Biochemist: The target is a polymerase nucleotidyl transferase domain-containing protein from Chitinophagaceae, possibly just one domain of it.

Target sequence: MTKEQIIQQLKAIKPVLAEKYGLTELALFGSYSRNEAKPESDLDLLLDFKHSSAAALFETYDLLQQTFATVSVQVVTRKAIKPLYFQAIKDELIYA

Starting minibinder: MSEEVRIYLRMIKLFNKIVKIFINAGDEDLIEKMREIVEEVAFGEIDFEEIIESFRELIEEVEDEEDREKLRKLLREFRELWRERERQ

The two are predicted to dock like this:
């Protein structure tokens, strides 16, 4: 899967996730955003939500993993990521 | 990328893998308890030592022995990374 194909799929699914689960941000980072992905690479996604809800997070993860069935999806919330770590990835973020 | 950041990103990966196994275990009560832990990690202020202990307790409630062994190994790796990060 290419970075461009991933971004197209994220843009297509984001409105559904926003409407159903309150998703406000969906961004690609990691090896796929840097064009360094290998067959075993995880798909790294940054999420943010209008309201803090574990149920919304789990449902969002479930749909994302179903959408990207051939790769392991890894998620992190904007609120869980400490400023130092955000600075390390901010320049490679690609927002859907 | 600093070593501390690299360790943190690996911890995120392990956490995601642990949660995925709990979801696939299928027990609604177990999944609800796990959701409470995830809420604290994803949206709250975290004490990782408390999170590790909470997962340890939940692992013993998993019915399938193969899943329990897999989770124990992943949690051990998570704890080792957390301890290494504290030394950074």
């Amino acid at each position: 899967m290419t970075k461009e194909q991933i971004i197209q799929q994220l843009k297509a699914i984001k409105p559904v996730l926003a409407e159903k689960y309150g998703l406000t941000e969906l961004a690609l980072f990691g090896s796929y955003s840097r064009n360094e992905a290998k067959p075993e690479s995880d798909l790294d996604l940054l999420l943010d939500f209008k309201h803090s809800s574990a149920a919304a997070l789990f449902e969002t993860y479930d749909l994302l993993q179903q959408t990207f069935a051939t790769v392991s999806v890894q998620v992190v919330t904007r609120k869980a990521i400490k400023p130092l770590y955000f600075q390390a990835i901010k320049d490679e973020l690609i927002y859907a | 990328m600093s070593e501390e950041v690299r360790i943190y990103l690996r911890m995120i990966k392990l956490f995601n893998k642990i949660v995925k196994i709990f979801i696939n275990a299928g027990d609604e009560d177990l999944i609800e308890k796990m959701r409470e832990i995830v809420e604290e990690v994803a949206f709250g202020e975290i004490d990782f030592e408390e999170i590790i202990e909470s997962f340890r307790e939940l692992i013993e409630e998993v019915e399938d022995e193969e899943d329990r062994e897999k989770l124990r190994k992943l949690l051990r790796e998570f704890r080792e990374l957390w301890r290494e990060r504290e030394r950074q």

Structural biologist: Every structure and binding effect we discuss is computed, and none has been measured.

Biochemist: The first step makes V5T, Y8W and N16D in the binder's first helix. What happens?

Structural biologist: Computed binding drops sharply, and no reliable complex is predicted. Binder Val5 and Tyr8 originally rest against target Tyr85, while binder Asn16 hydrogen-bonds to the backbone of target Val75. Added polarity, bulk or charge could each be responsible.

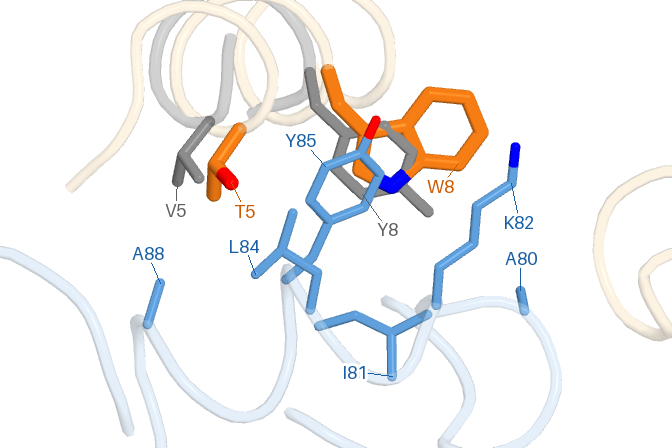
Y8W and V5T near target Ala80, Leu84 and Tyr85, with old side chains gray, new ones orange and target residues blue. In every panel, a dashed line is a polar contact in that particular model; only those that persist from model to model count as bonds in the text.

Biochemist: What about I12D in the first helix, with E39F and A42N in the second?

Structural biologist: Again computed binding falls a long way, leaving the pose uncertain. The binder's Ile12, Glu39 and Ala42 normally meet target Val76, Ala54 and Thr77, respectively. Aspartate suits a valine neighbor poorly, but the three effects can't be separated.

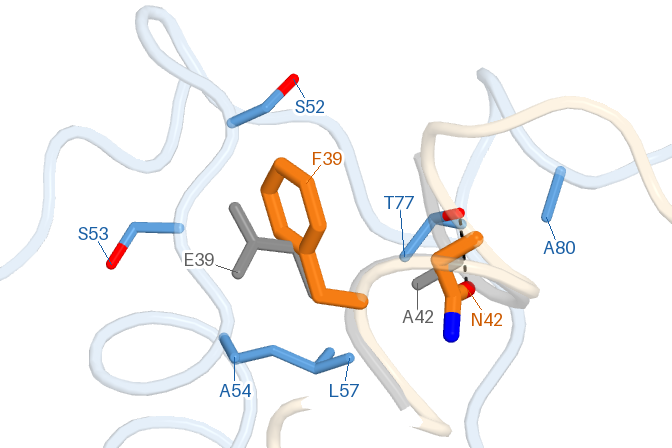
A42N and E39F beside target Ser53, Ala54, Leu57 and Thr77.

Biochemist: And A42D alone?

Structural biologist: That brings a large fall in computed binding, with no dependable pose. Binder Ala42 hydrogen-bonds to target Thr77 through its backbone. Such a close approach probably leaves little room for a larger, charged side chain.

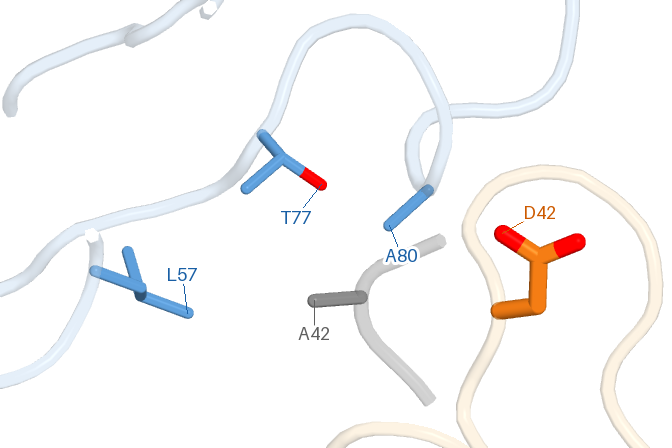
A42D overlaid on the starting pose, with target Leu57, Thr77 and Ala80.

Biochemist: How does I12M do?

Structural biologist: Computed binding goes down. The binder's isoleucine sits against target Val76, whereas methionine only grazes Val76 and Gln74. In this setting, the flexible chain seems to fit more loosely.

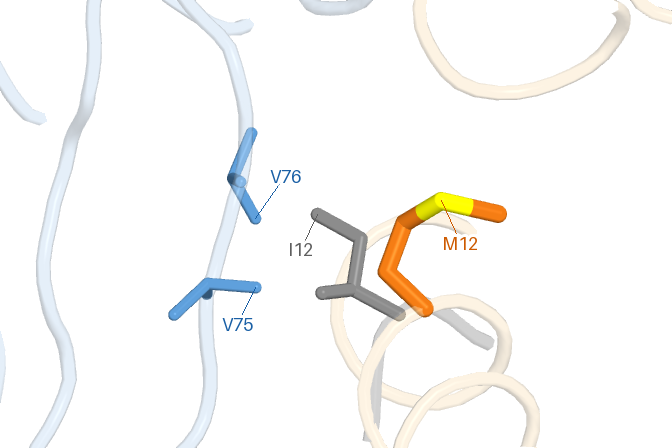
I12M beside target Val75 and Val76.

Biochemist: Next come E4S, L9V and K20L, all in the first helix.

Structural biologist: They send computed binding far down, and the binder can't be placed with confidence. Its Glu4 normally lies against target Tyr85 and hydrogen-bonds to it, while its Leu9 and Lys20 contribute little contact. Serine may be too short to replace the glutamate, though that change isn't isolated.

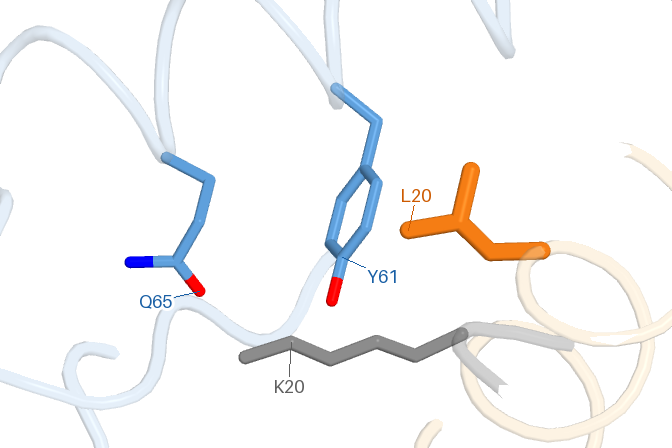
K20L near target Tyr61 and Gln65.

Biochemist: What does Y8H do?

Structural biologist: Computed binding goes up greatly, and this becomes the working design. Like tyrosine, histidine lies against target Tyr85 and hydrogen-bonds to the backbone of target Ala80. The differences appear elsewhere: binder Leu9 reaches target Ile81, and binder Asn16 and Lys20 gain hydrogen bonds to target Gln74 and Tyr61. Perhaps the smaller ring lets the helix settle better.

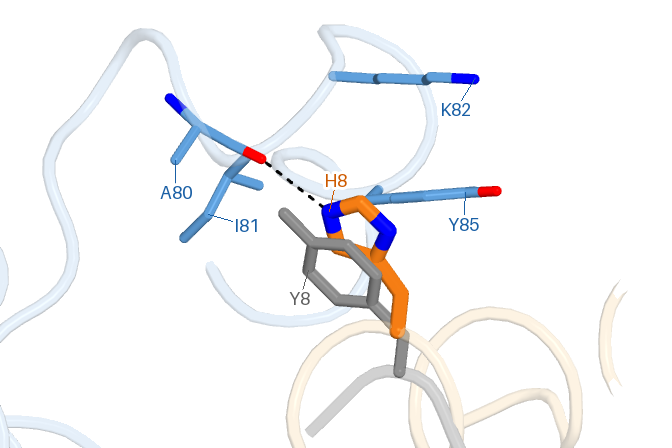
Y8H among target Ala80, Ile81, Lys82 and Tyr85.

Biochemist: Then I23R, farther along that helix?

Structural biologist: Up goes computed binding, so Arg23 joins His8 in the working design. Arginine keeps isoleucine's contact with target Phe58 and adds a salt bridge to target Asp62. A long hydrocarbon stem with a positive tip suits those neighbors, apparently enough to offset binder Lys20 losing its hold on target Tyr61.

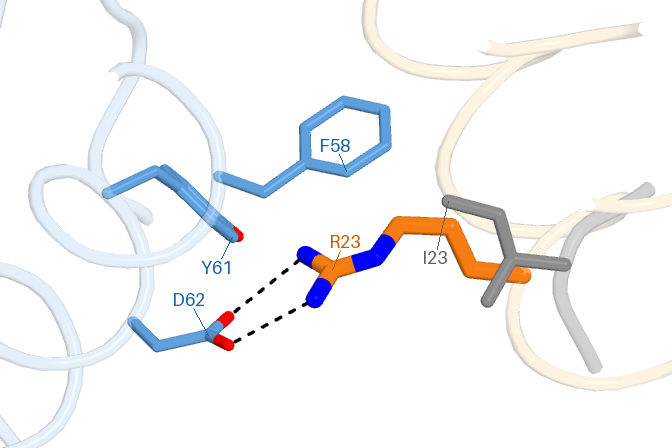
I23R with target Phe58, Tyr61 and Asp62.

Biochemist: What follows from I12K?

Structural biologist: A steep decline in computed binding, without a trustworthy pose. Binder Ile12 covers target Val76, and putting a charge on that nonpolar spot probably means a costly loss of surrounding water.

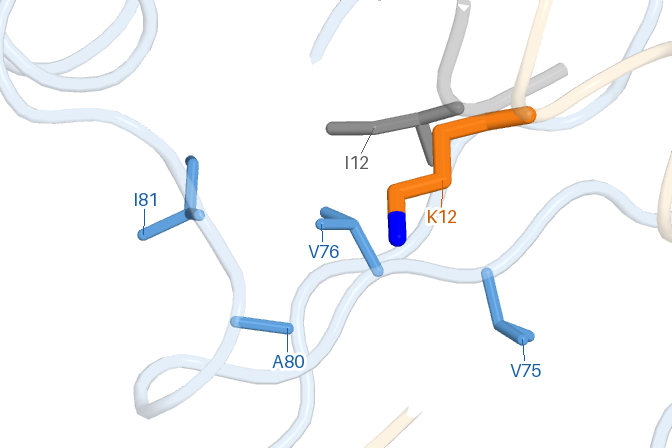
I12K near target Val75, Val76 and Ile81.

Biochemist: And F43Y, at the end of the second helix?

Structural biologist: Computed binding decreases. The binder's phenylalanine nestles against target Phe49, Ser52, Ser53 and Thr77. Tyrosine gains a hydrogen bond to the Ser53 backbone and touches target Lys79, but leaves Phe49 and Thr77. The new bond doesn't seem to repay the lost packing.

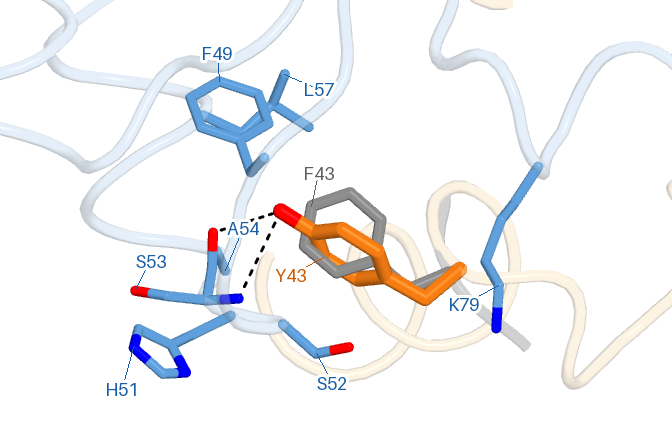
F43Y among target Phe49, Ser52, Ser53 and Lys79.

Biochemist: How about I12V?

Structural biologist: This lowers computed binding. Valine still touches target Val76, but binder His8 and Asn16 lose their hydrogen bonds to target Ala80 and Gln74. The shorter side chain may alter how the helix sits.

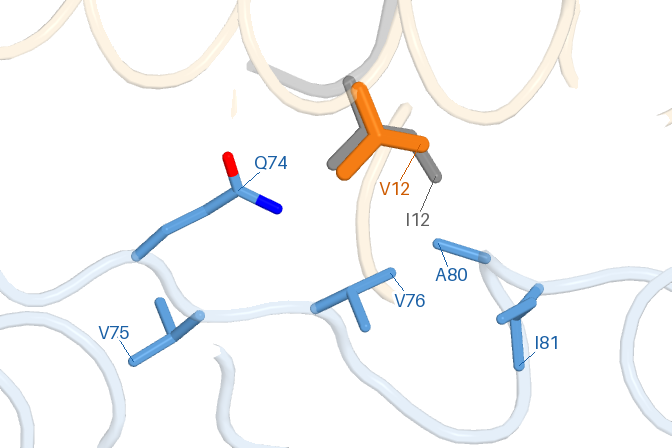
I12V near target Gln74, Val76 and Ala80.

Biochemist: Now N16S, R35F and E39M together, across the first two helices.

Structural biologist: Computed binding plunges, and no convincing complex emerges. In the working design, Asn16 hydrogen-bonds to target Gln74 and Val75, Arg35 lies over target Ala54 and Phe58, and Glu39 bonds to the Ala54 backbone. Shortening the first and making the others nonpolar could disrupt that network, but no single culprit can be named.

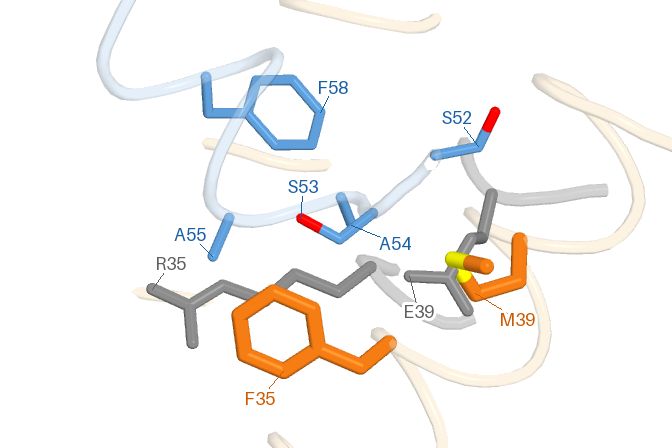
E39M and R35F beside target Ser53, Ala54 and Phe58.

Biochemist: What about E4Y and A42R, plus G44A in the loop after the second helix?

Structural biologist: Computed binding is much lower, with the pose unresolved. Binder Glu4 normally bonds to target Tyr85, Ala42 hugs target Thr77, and Gly44 has no lasting target contact. Crowding by arginine would fit the A42D result, though the other changes may matter too.

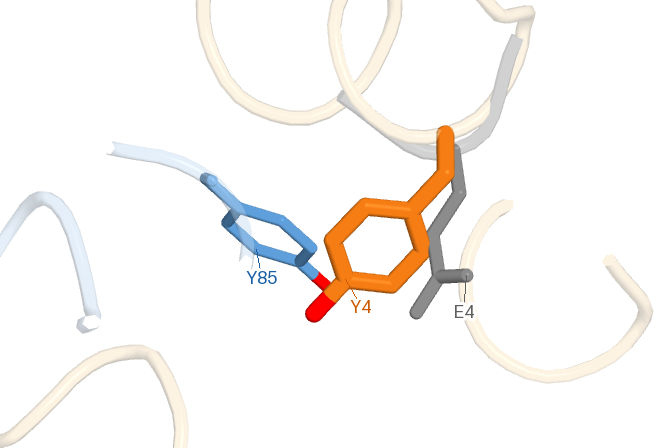
E4Y overlaid on the working design's pose, beside target Tyr85.

Biochemist: And A42L by itself?

Structural biologist: Computed binding goes down heavily here too, with no reliable pose. Leucine is uncharged, so size looks like the problem shared by the replacements at binder position 42. Alanine probably lets the backbone get close enough to bond with target Thr77.

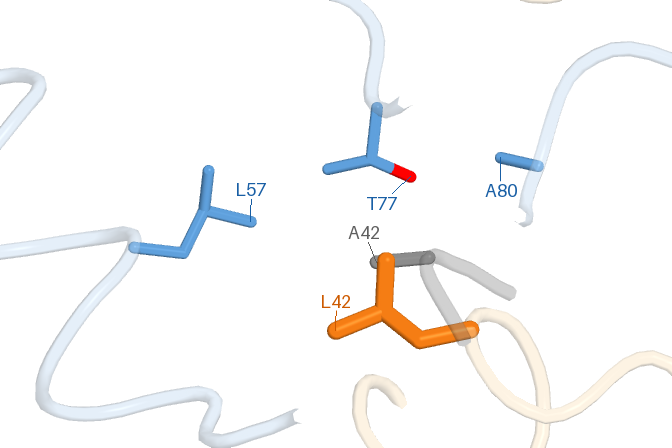
A42L near target Leu57, Thr77 and Ala80.

Biochemist: What happens with K13R and K20D in the first helix, combined with F43Y?

Structural biologist: There is a large drop in computed binding. Binder Arg13 keeps lysine's salt bridges to target Asp42 and Asp44 but loses contact with target Gln74. Binder Asp20, like the lysine, only brushes target Tyr61. Tyr43 retains the phenylalanine's contacts this time and bonds to the target Ser53 backbone. These contacts don't explain so big a loss.

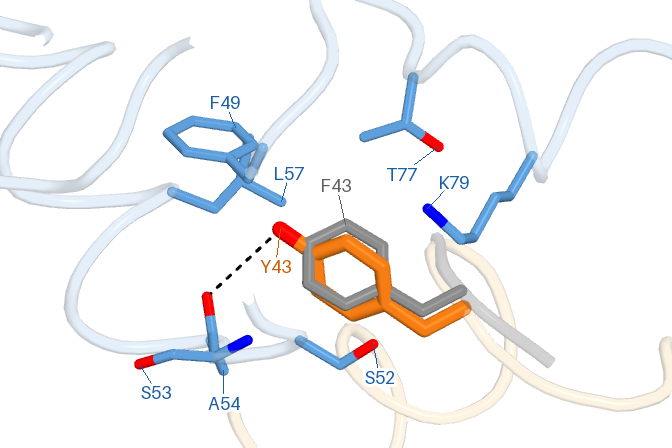
F43Y with target Phe49, Ser52, Ser53 and Thr77.

Biochemist: How does K13M fare?

Structural biologist: Computed binding falls steeply, and the binder's placement becomes uncertain. Methionine resembles lysine in shape but cannot form its salt bridges to target Asp42 and Asp44. That suggests the positive charge is what counts.

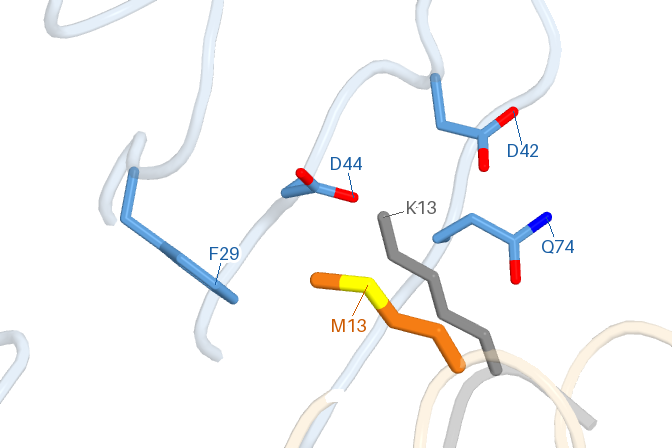
K13M facing target Asp42, Asp44 and Gln74.

Biochemist: Next, L9Y and V19M in the first helix, with F48E in the third?

Structural biologist: They take computed binding down sharply. Binder Leu9 only skims target Ile81, while Tyr9 reaches target Tyr85 and hydrogen-bonds to target Asp44. Binder position 19 stays on target Phe58, and 48 remains without steady target contact. However, the binder shifts, breaking the bonds from its Glu4 and His8 to target Tyr85 and Ala80. The bulky tyrosine may displace it, or losing Phe48 may unsettle its fold.

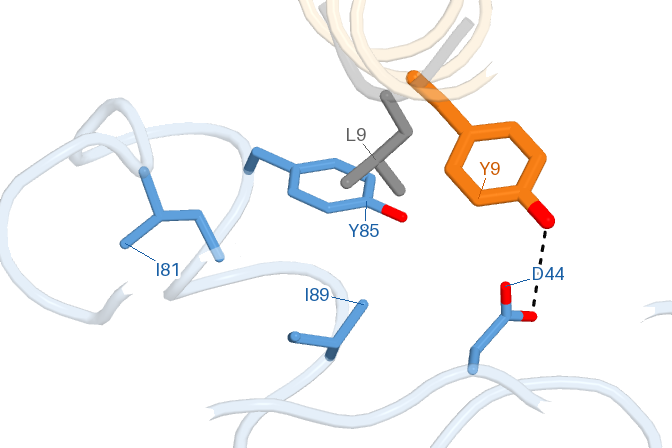
L9Y among target Asp44, Ile81, Tyr85 and Ile89.

Biochemist: And H8F, I12M and R35K together?

Structural biologist: Computed binding rises, and all three enter the working design. Binder Phe8 gives up histidine's hydrogen bond to target Ala80 but lies against target Ile81 and Tyr85. Met12 holds the contact with target Val76, and Lys35 those with target Ala54 and Phe58. Binder Lys20 also gains hydrogen bonds to target Tyr61 and Ser72. No change can claim the credit alone. Since I12M lowered computed binding earlier, its effect may depend on its neighbors.

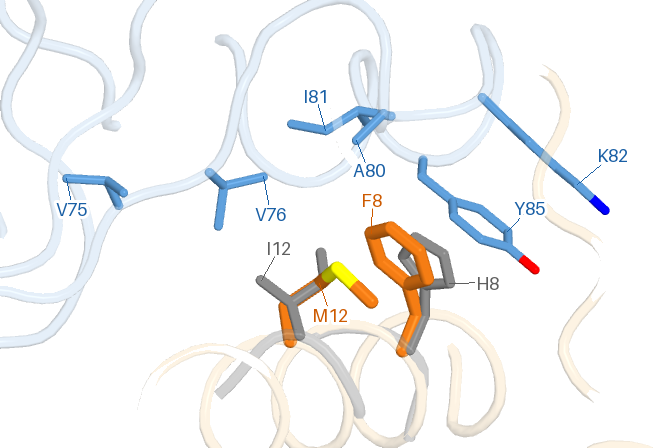
H8F and I12M beside target Val76, Ile81 and Tyr85.

Biochemist: From there, what does M12K do?

Structural biologist: It cuts computed binding severely. The binder's lysine abandons target Val76 for a salt bridge with target Asp44, and binder Glu4 loses its grip on target Tyr85. Even with a charged partner, lysine seems a poor substitute for nonpolar contact here.

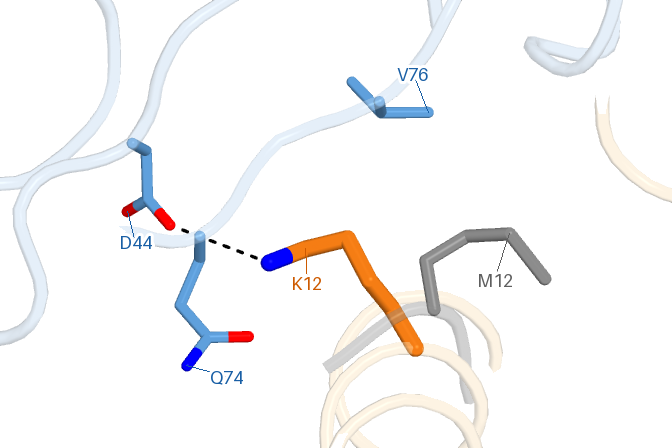
M12K with target Asp44, Gln74 and Val76.

Biochemist: And M12L?

Structural biologist: Computed binding goes down. Leucine keeps target Val76 and adds Gln74, but binder Lys13 loses its salt bridge to target Asp44, and binder Val5 slips off target Tyr85. The branched shape may nudge the helix out of position.

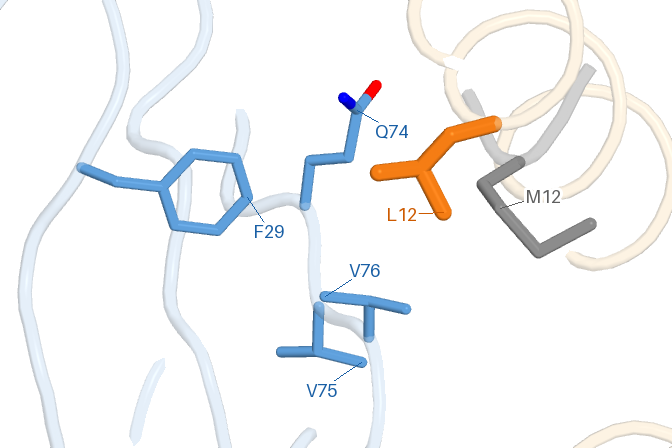
M12L near target Phe29, Gln74 and Val76.

Biochemist: Which design comes out best overall?

Structural biologist: The one carrying Y8F, I12M, I23R and R35K. Its computed binding is far above the start's, and its interface is predicted with confidence.

Final sequence: MSEEVRIFLRMMKLFNKIVKIFRNAGDEDLIEKMKEIVEEVAFGEIDFEEIIESFRELIEEVEDEEDREKLRKLLREFRELWRERERQ

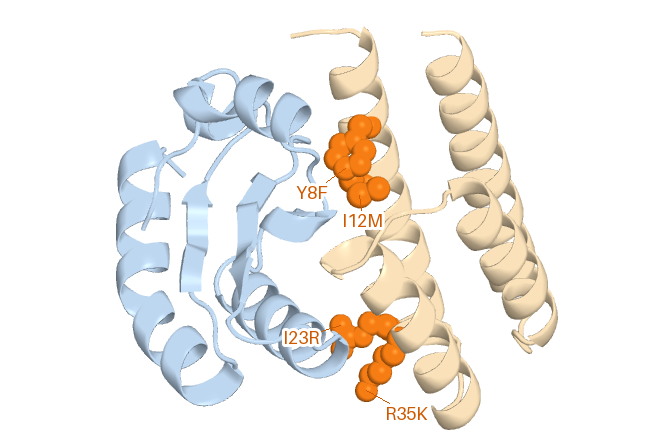
The whole final complex, with the target pale blue, the binder pale orange and side chains that differ from the start as orange spheres.

Biochemist: So what does this target want from a binder?

Structural biologist: The predictions favor two helices combining nonpolar packing with well-placed charges. On the first, binder Glu4, Val5 and a ring at position 8, histidine or phenylalanine, gather around target Tyr85. Position 12 needs a nonpolar side chain on target Val76, isoleucine or methionine depending on context. Binder Asn16 bonds to the target Val75 backbone, Lys13 pairs with target Asp42 and Asp44, and Arg23 with target Asp62.

Target Phe58 is covered by binder Val19, Arg23, Met34, Lys35 and Val38. The second helix is favored to end with a small Ala42 against target Thr77 and with Phe43 against target Phe49.

The predictions argue against enlarging binder position 42, putting a charge at 12, removing the charge at 13 or adding a hydroxyl at 43. A new hydrogen bond or salt bridge is not expected to help if it costs the packing around it.